The surface covered by this nanobody lay on a dinitrogenase iron-molybdenum cofactor biosynthesis domain-containing protein. It took in a stretch of β-strand and a neighbouring helix, where hydrophobic side chains sat among lysines and glutamates. Every structure was a computer model, and every effect on binding was judged from the modelled interface rather than measured.

Target sequence: MKRIALSTFNNRISSRLDSADEIQILTLKDKLVKKTETIRIIPSSPLDKIQQILELNPDVLICGGLTQLCDSKLKNSKINVIPWVKGNTEEVLKEFIEGRLSETELTSEKIN

Starting nanobody: QVQLVESGGGLVQPGGSLRLSCAASGFTGLLQAMGWYRQAPGKQRELVARFIMRGGTDYADSVKGRFTISGDNAKNTVYLQMNSLKPEDTAVYYCNADIINLQVDGEPKDYWGQGTQVTVSS

This is the structural model for those sequences.
Amino acid sequence: MKRIALSTFNNRISSRLDSADEIQILTLKDKLVKKTETIRIIPSSPLDKIQQILELNPDVLICGGLTQLCDSKLKNSKINVIPWVKGNTEEVLKEFIEGRLSETELTSEKIN
Amino acid sequence: QVQLVESGGGLVQPGGSLRLSCAASGFTGLLQAMGWYRQAPGKQRELVARFIMRGGTDYADSVKGRFTISGDNAKNTVYLQMNSLKPEDTAVYYCNADIINLQVDGEPKDYWGQGTQVTVSS
Repeated sequence: MKRIALSTFNNRISSRLDSADEIQILTLKDKLVKKTETIRIIPSSPLDKIQQILELNPDVLICGGLTQLCDSKLKNSKINVIPWVKGNTEEVLKEFIEGRLSETELTSEKIN
Repeated sequence: QVQLVESGGGLVQPGGSLRLSCAASGFTGLLQAMGWYRQAPGKQRELVARFIMRGGTDYADSVKGRFTISGDNAKNTVYLQMNSLKPEDTAVYYCNADIINLQVDGEPKDYWGQGTQVTVSS
């Protein structure tokens, strides 16, 4: 069982992590989504939002843009962070499951 | 709205072969898996084979080595190749699809076809 968190806004990965209003946590087994949870982020400072995410204890966080401060806080955890992701949540999940979404991959989101 | 269109059932002699297909349409969301269940008269519906669209396959022990499931993600379609058919394989075969829509509630939901009869008799 692997817990994947997506920071979202309006069914898309939020462009900035500190602008996300929801975290969708998906529980995967054998590349199948078994359960989902939608958790609203309490409006707060950026660091308080990061703390809320840390308390959710996901294995992976898929998010958009990060400030250096937020990035440093997350890097001190065991969470595998995949930042600078854009797109519809279902498409992003598909790419992740297929192994095409990694911390070194910047693709298609800027294609017009 | 969701439609699962099954084909390929019929009557066949023991030792024969059939190929089932099932195409899913009329949905929004992510198709996670497709497969077949079967139900013989007076029996409970049981898993036969399952194809995880981005993963592996799973088979009932009674069909391993005789049945092969494969899929075409571009067409939202799965196929079941049934070889070395036995009388005990006689059942109605139901296509199943597991679909998730993150824009609604994100809950995986099962959808079922109408069933296709497979009869193996001498």

Numbering ran sequentially along each chain, without an antibody numbering scheme. At the start, the binder's CDR1 and CDR2 met the target around Leu32 and Val33 and along the helix from Leu93 to Glu98. CDR3 touched the strand at Val33, Lys34 and Thr36 and reached toward Leu26 and Glu90. Each variant was built on and compared with the best design so far, the incumbent.

The first variant put asparagine in place of the binder's Gln32, in CDR1, and the predicted result was a gain over the starting design. Like glutamine, the shorter amide rested against target Leu32 and Val33 and hydrogen-bonded to the Val33 backbone. It may have let the loop settle differently, since binder Leu30 gained contact with target Glu90 and Ile97, although binder Arg54 left Lys94 and Glu98. Asn32 was kept.

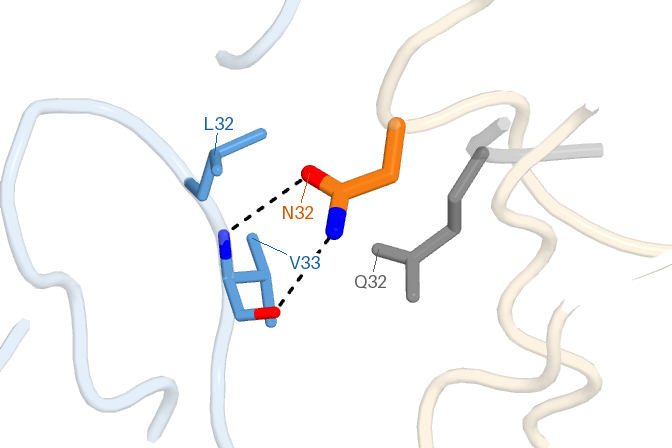
Asparagine in place of Gln32 beside target Leu32 and Val33, with the old side chain gray, the new one orange and target residues blue. Dashes in these pictures mark polar contacts in a single prediction; the text goes by what most predictions agree on, which may be fewer bonds.

A variant carrying tyrosine in place of Arg54 in CDR2 and isoleucine in place of Leu102 in CDR3 was predicted to outperform the incumbent. Arginine had touched target Lys31, Phe96 and Ile97 and made backbone hydrogen bonds; tyrosine lay along the helix at Lys94, Ile97 and Glu98, where a ring could cover nonpolar atoms without bringing positive charge near lysine. Position 102 moved from target Thr36 and Leu93 to Thr89 and Glu90, and its backbone bonded to Gln24. Both replacements were kept, with neither credited alone.

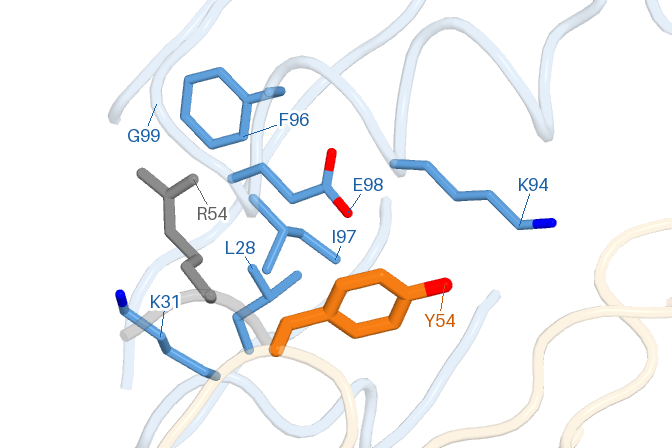
Tyrosine in place of Arg54, with target residues including Lys31, Lys94, Phe96, Ile97 and Glu98.

When leucine was introduced in place of Asp105 in CDR3, the complex was predicted to be much weaker. Aspartate had lain against target Glu37 and Thr38, hydrogen-bonding to both the backbone and side chain of Thr38. Leucine, which has no polar atoms in its side chain, kept only the Glu37 contact. New backbone bonds elsewhere in CDR3 apparently did not compensate, and Asp105 stayed.

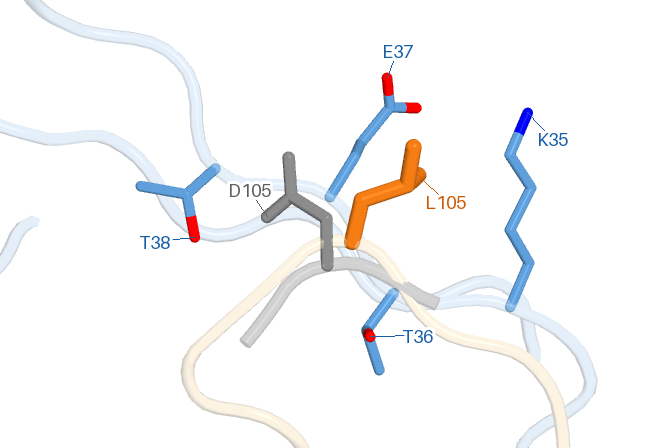
Leucine in place of Asp105, with target Lys35, Thr36, Glu37 and Thr38.

Glycine in place of the binder's Ala33 in CDR1 was examined together with phenylalanine in place of Tyr54, and the computed result was a large loss. The alanine's faint contact with target Leu32 disappeared. Phenylalanine left Lys94 and Glu98 for a more hydrophobic patch that included target Ile4, Leu28, Val33 and Phe96, while binder Ile102 lost its bond to Gln24. Either the missing hydroxyl or a more flexible CDR1 could have shifted the binder, and neither replacement was kept.

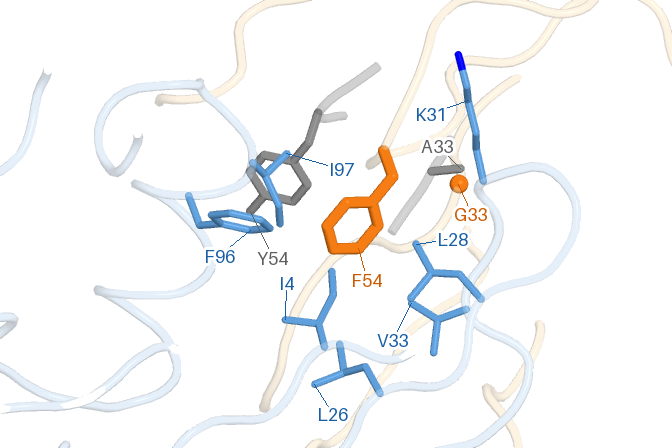
Phenylalanine in place of Tyr54 and glycine in place of Ala33, with the old binder laid onto the new pose near target Ile4, Leu28, Val33 and Phe96.

With arginine in place of Gly29 in CDR1 and serine in place of Ile102, the binder fell far short of the incumbent in predicted binding. Glycine had only grazed target Glu90, whereas arginine hydrogen-bonded to Asn11 and Gln24. Serine held none of isoleucine's contacts with Gln24, Thr89 or Glu90. Losing that hydrophobic anchor was a plausible cause, though the arginine may also have displaced the loops. The pair was dropped.

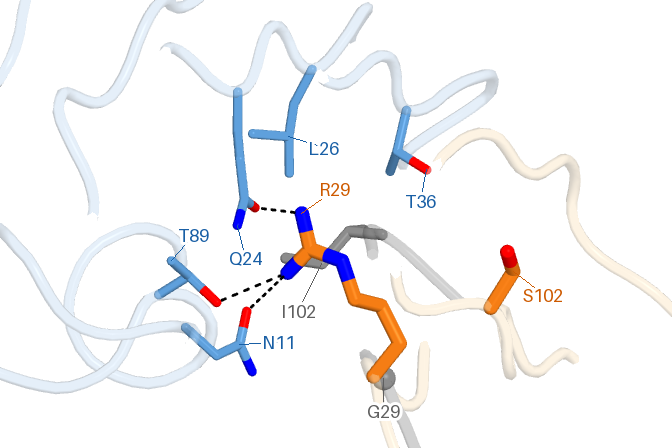
Serine in place of Ile102 and arginine in place of Gly29, with the old binder laid onto the new pose near target Asn11, Gln24, Leu26 and Thr89.

When leucine alone went in place of the binder's Gly29, the predicted complex was far weaker. The variant could not be placed reliably on the target, so there were no new contacts to interpret. A bulky side chain may have fitted poorly at this spot near target Glu90, and glycine remained.

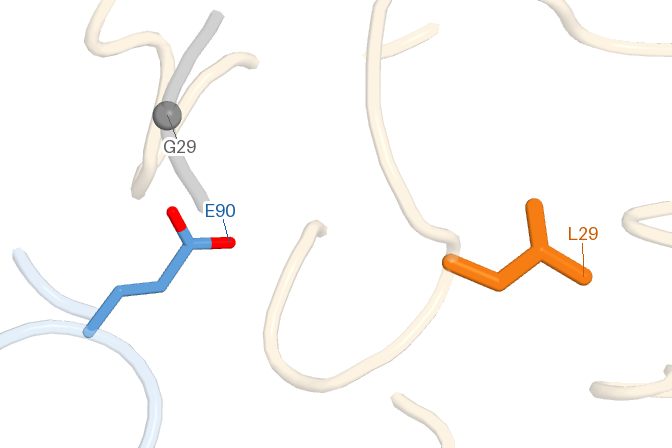
Leucine in place of Gly29, with the variant laid onto the earlier design's pose near target Glu90.

Binding was next examined with threonine in place of Gly29 and glutamate in place of Gly55 in CDR2, and the prediction was a heavy loss. Threonine skimmed target Glu90 much as glycine had. Gly55 had lightly touched target Lys31, but glutamate brought its negative charge close to target Asp30. Repulsion was the likelier explanation, although the pairing left it unproven. Both glycines stayed.

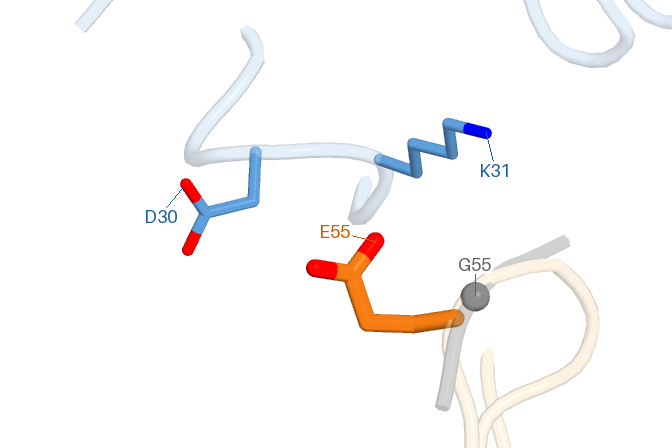
Glutamate in place of Gly55, with target Asp30 and Lys31.

The variant carrying aspartate in place of Pro108 in CDR3 surpassed the incumbent in predicted binding. Proline had simply leaned on target Lys34. Aspartate kept that contact and added a salt bridge and a backbone-to-backbone hydrogen bond with the same lysine. Unlike proline, it has a backbone NH to offer a strand, so both charge and main chain probably helped. This variant became the incumbent.

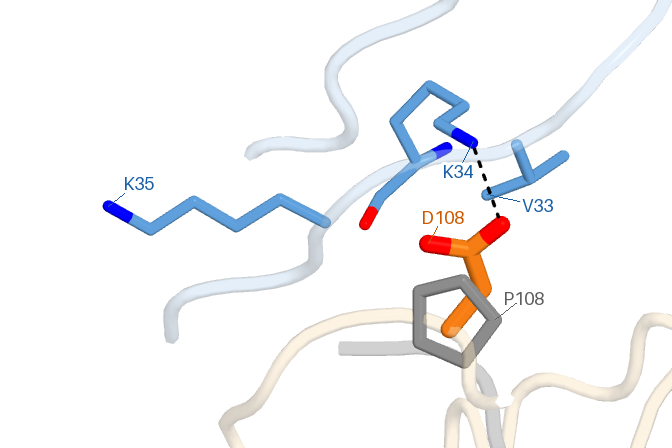
Aspartate in place of Pro108, with target Val33, Lys34 and Lys35.

With glutamine in place of Asp108, the complex was expected to be much weaker. All contact between this position and target Lys34 was lost, and the longer, neutral side chain bonded to the Val33 backbone instead. Binder Ile100 also left target Lys35, and Ile102 lost its bond to Gln24. An available backbone NH thus appeared insufficient without a side chain that held the lysine. Asp108 was retained.

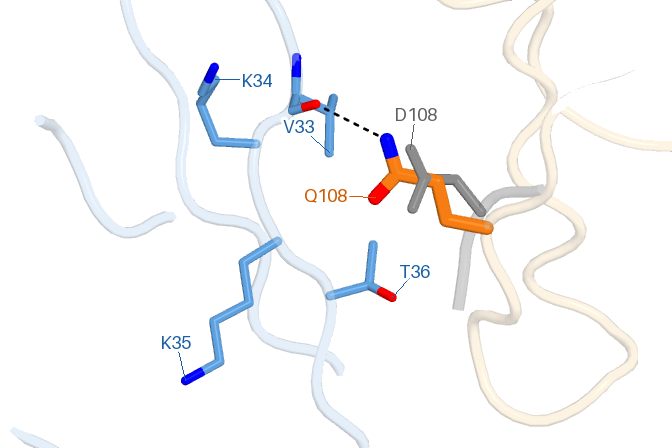
Glutamine in place of Asp108, with the old binder laid onto the new pose near target Val33, Lys34, Lys35 and Thr36.

A further variant combined aspartate in place of Arg50, in CDR2, with arginine in place of Asp108, and its predicted binding was far below the incumbent's. Arg50 had only brushed target Leu32, and neither new residue made lasting contact. The backbone pairing of binder Gly106 with target Thr36 also broke. A positive charge facing Lys34 could have pushed CDR3 off the strand, though Asp50 may have contributed. Neither was adopted.

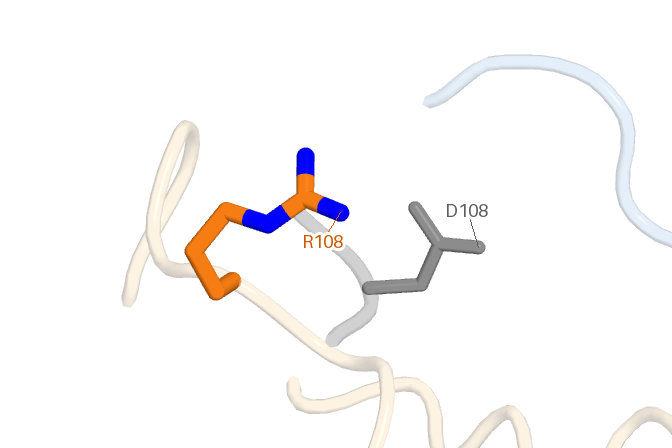
Arginine in place of Asp108, with the old binder laid onto the new pose and no target residue near enough to be drawn.

Carrying arginine in place of Ala33 and methionine in place of Ile102, the binder was predicted to underperform the incumbent. Arginine gave up the alanine's light touch on target Leu32. In the incumbent, Ile102 by then lay against target Leu26, Glu90 and Leu93; methionine exchanged Leu26 for Thr89 and kept the backbone bond to Gln24. These modest changes did not show which replacement was responsible, and both were discarded.

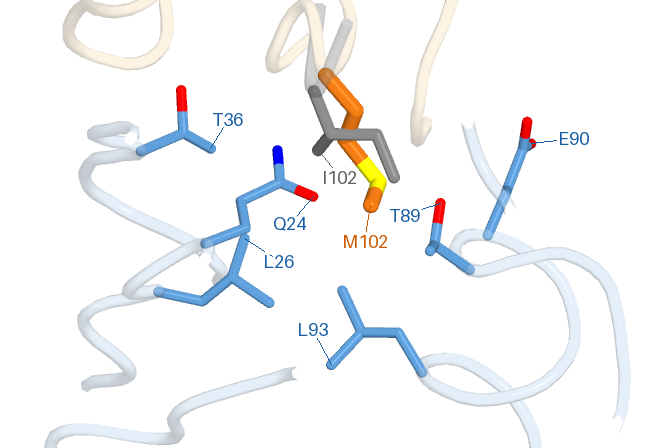
Methionine in place of Ile102, with target Gln24, Leu26, Thr36, Thr89, Glu90 and Leu93.

When CDR3 received glutamate in place of Asp98 and tryptophan in place of Glu107, the modelled complex was weaker. The longer acid formed a salt bridge with target Lys34, which aspartate had scarcely reached, and tryptophan lay on Lys35 as glutamate had. The contacts did not explain the loss, though removing a negative charge beside Lys35 may have mattered. The incumbent stood.

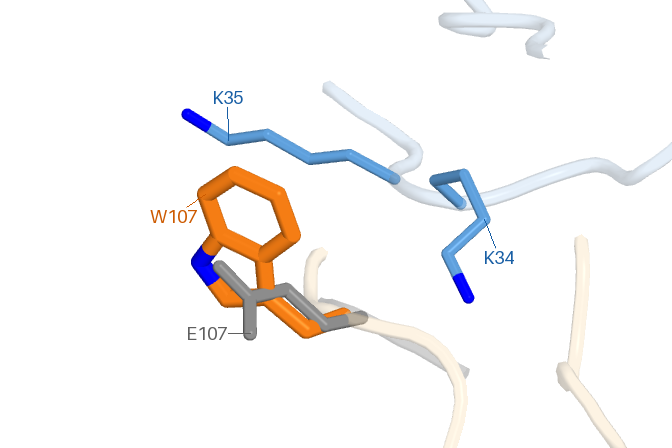
Tryptophan in place of Glu107, with target Lys34 and Lys35.

For arginine in place of Gln103, also in CDR3, the computed result was a large loss. Arginine pressed against target Asn11, which glutamine had hardly touched. However, binder Ile100 and Glu107 both left target Lys35, and Ile102 lost its hydrogen bond to Gln24. The larger, charged residue seemed to gain a peripheral contact at the expense of the loop's seating, and it was not kept.

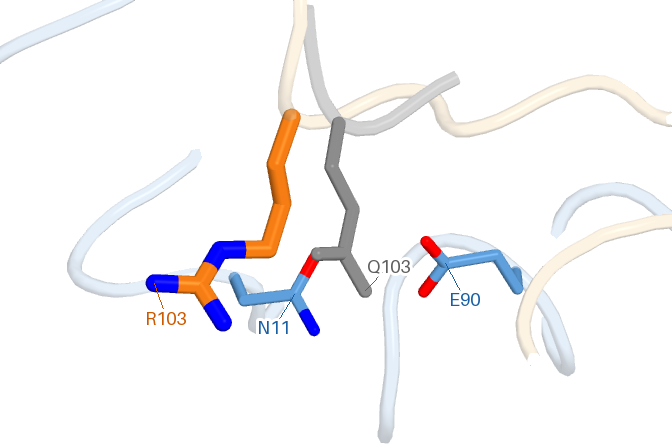
Arginine in place of Gln103, with target Asn11 and Glu90.

A variant with valine in place of Ile102 roughly matched the incumbent in predicted binding. Valine preserved the backbone bond to target Gln24 and the contacts with Leu26 and Glu90, but no longer reached Leu93. A smaller β-branched hydrophobic residue therefore appeared sufficient. With no gain, isoleucine stayed.

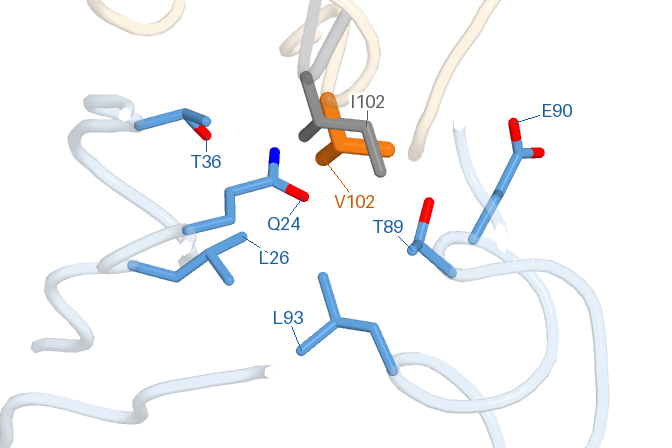
Valine in place of Ile102, with target Gln24, Leu26, Thr36, Thr89, Glu90 and Leu93.

When threonine in place of Gly29 was paired with aspartate in place of Asn101 in CDR3, predicted binding was essentially unchanged. Before and after, position 29 only grazed target Glu90 and position 101 only grazed Thr36. Threonine's tolerance here pointed further toward Glu55 as the cause of the earlier loss, although the background differed. The pair was not carried forward.

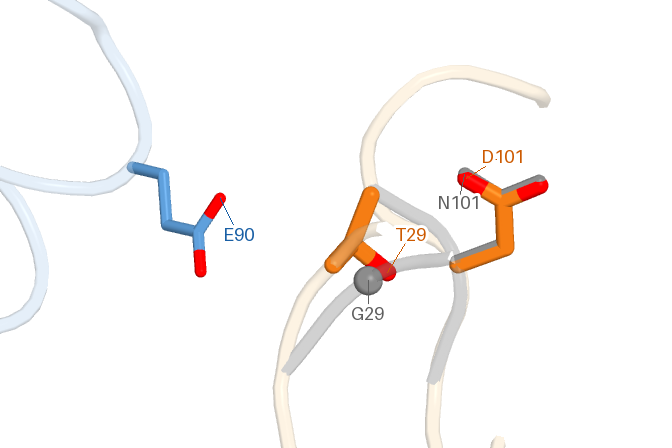
Threonine in place of Gly29 and aspartate in place of Asn101, with target Glu90.

Lysine in place of Asp105 was examined, and the prediction was a steep loss. The lysine formed a salt bridge with target Glu22 but abandoned Glu37 and the hydrogen bonds to Thr38, and binder Gly106 lost its backbone pairing with Thr36. As with leucine, the result suggested that this position needed a short hydrogen-bond acceptor to pin CDR3 to the strand. Aspartate was retained.

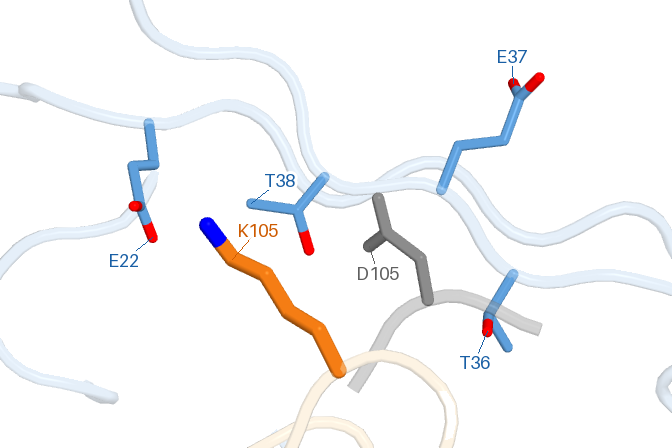
Lysine in place of Asp105, with target Glu22, Thr36, Glu37 and Thr38.

The binder carrying asparagine in place of Arg50 was predicted to bind about as well as the incumbent. The arginine's faint contact with target Leu32 vanished, and binder Leu30 picked up Val33. Arg50 seemed to contribute little, which made Arg108 the stronger suspect in the earlier double replacement. The incumbent was unchanged.

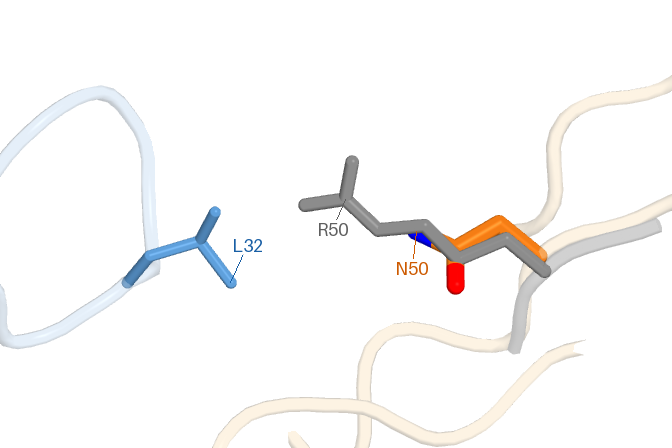
Asparagine in place of Arg50, with target Leu32.

The best design overall carried Asn32, Tyr54, Ile102 and Asp108. It was predicted to bind far better than the starting nanobody, with a confidently modelled interface.

Final nanobody: QVQLVESGGGLVQPGGSLRLSCAASGFTGLLNAMGWYRQAPGKQRELVARFIMYGGTDYADSVKGRFTISGDNAKNTVYLQMNSLKPEDTAVYYCNADIINIQVDGEDKDYWGQGTQVTVSS

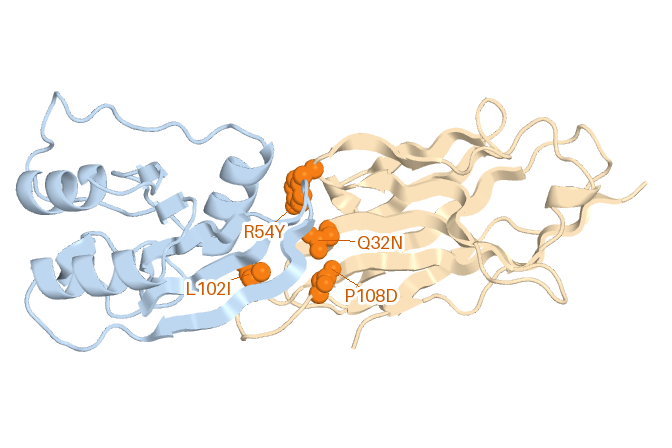
The whole final complex, with the target pale blue, the binder pale orange and the side chains that differ from the start as orange spheres.

The predictions favored a binder whose CDR3 followed the target strand from Val33 to Thr38, with short acids at two anchor points: Asp108 against Lys34 and Asp105 hydrogen-bonded to Thr38. Between them, binder Gly106 paired with the Thr36 backbone, while Ile100 and Glu107 covered Lys35. Binder position 102 suited isoleucine or valine, lying on target Leu26 and Glu90 with its backbone bonded to Gln24. Asparagine was preferred to glutamine at binder position 32, against the target's Val33 backbone. Binder Ile52 covered target Leu32, and Leu30 and Tyr54 covered the helix, although the tyrosine was never tested alone.

The predictions disfavored leucine or lysine at binder position 105, glutamine at 108, arginine at 103 and leucine at 29. Paired replacements also argued, less firmly, against arginine at 108, serine at 102 and an acid near target Asp30. New salt bridges and extra hydrophobic contacts brought no predicted benefit in variants where CDR3 lost its hold on target Lys35 and Gln24.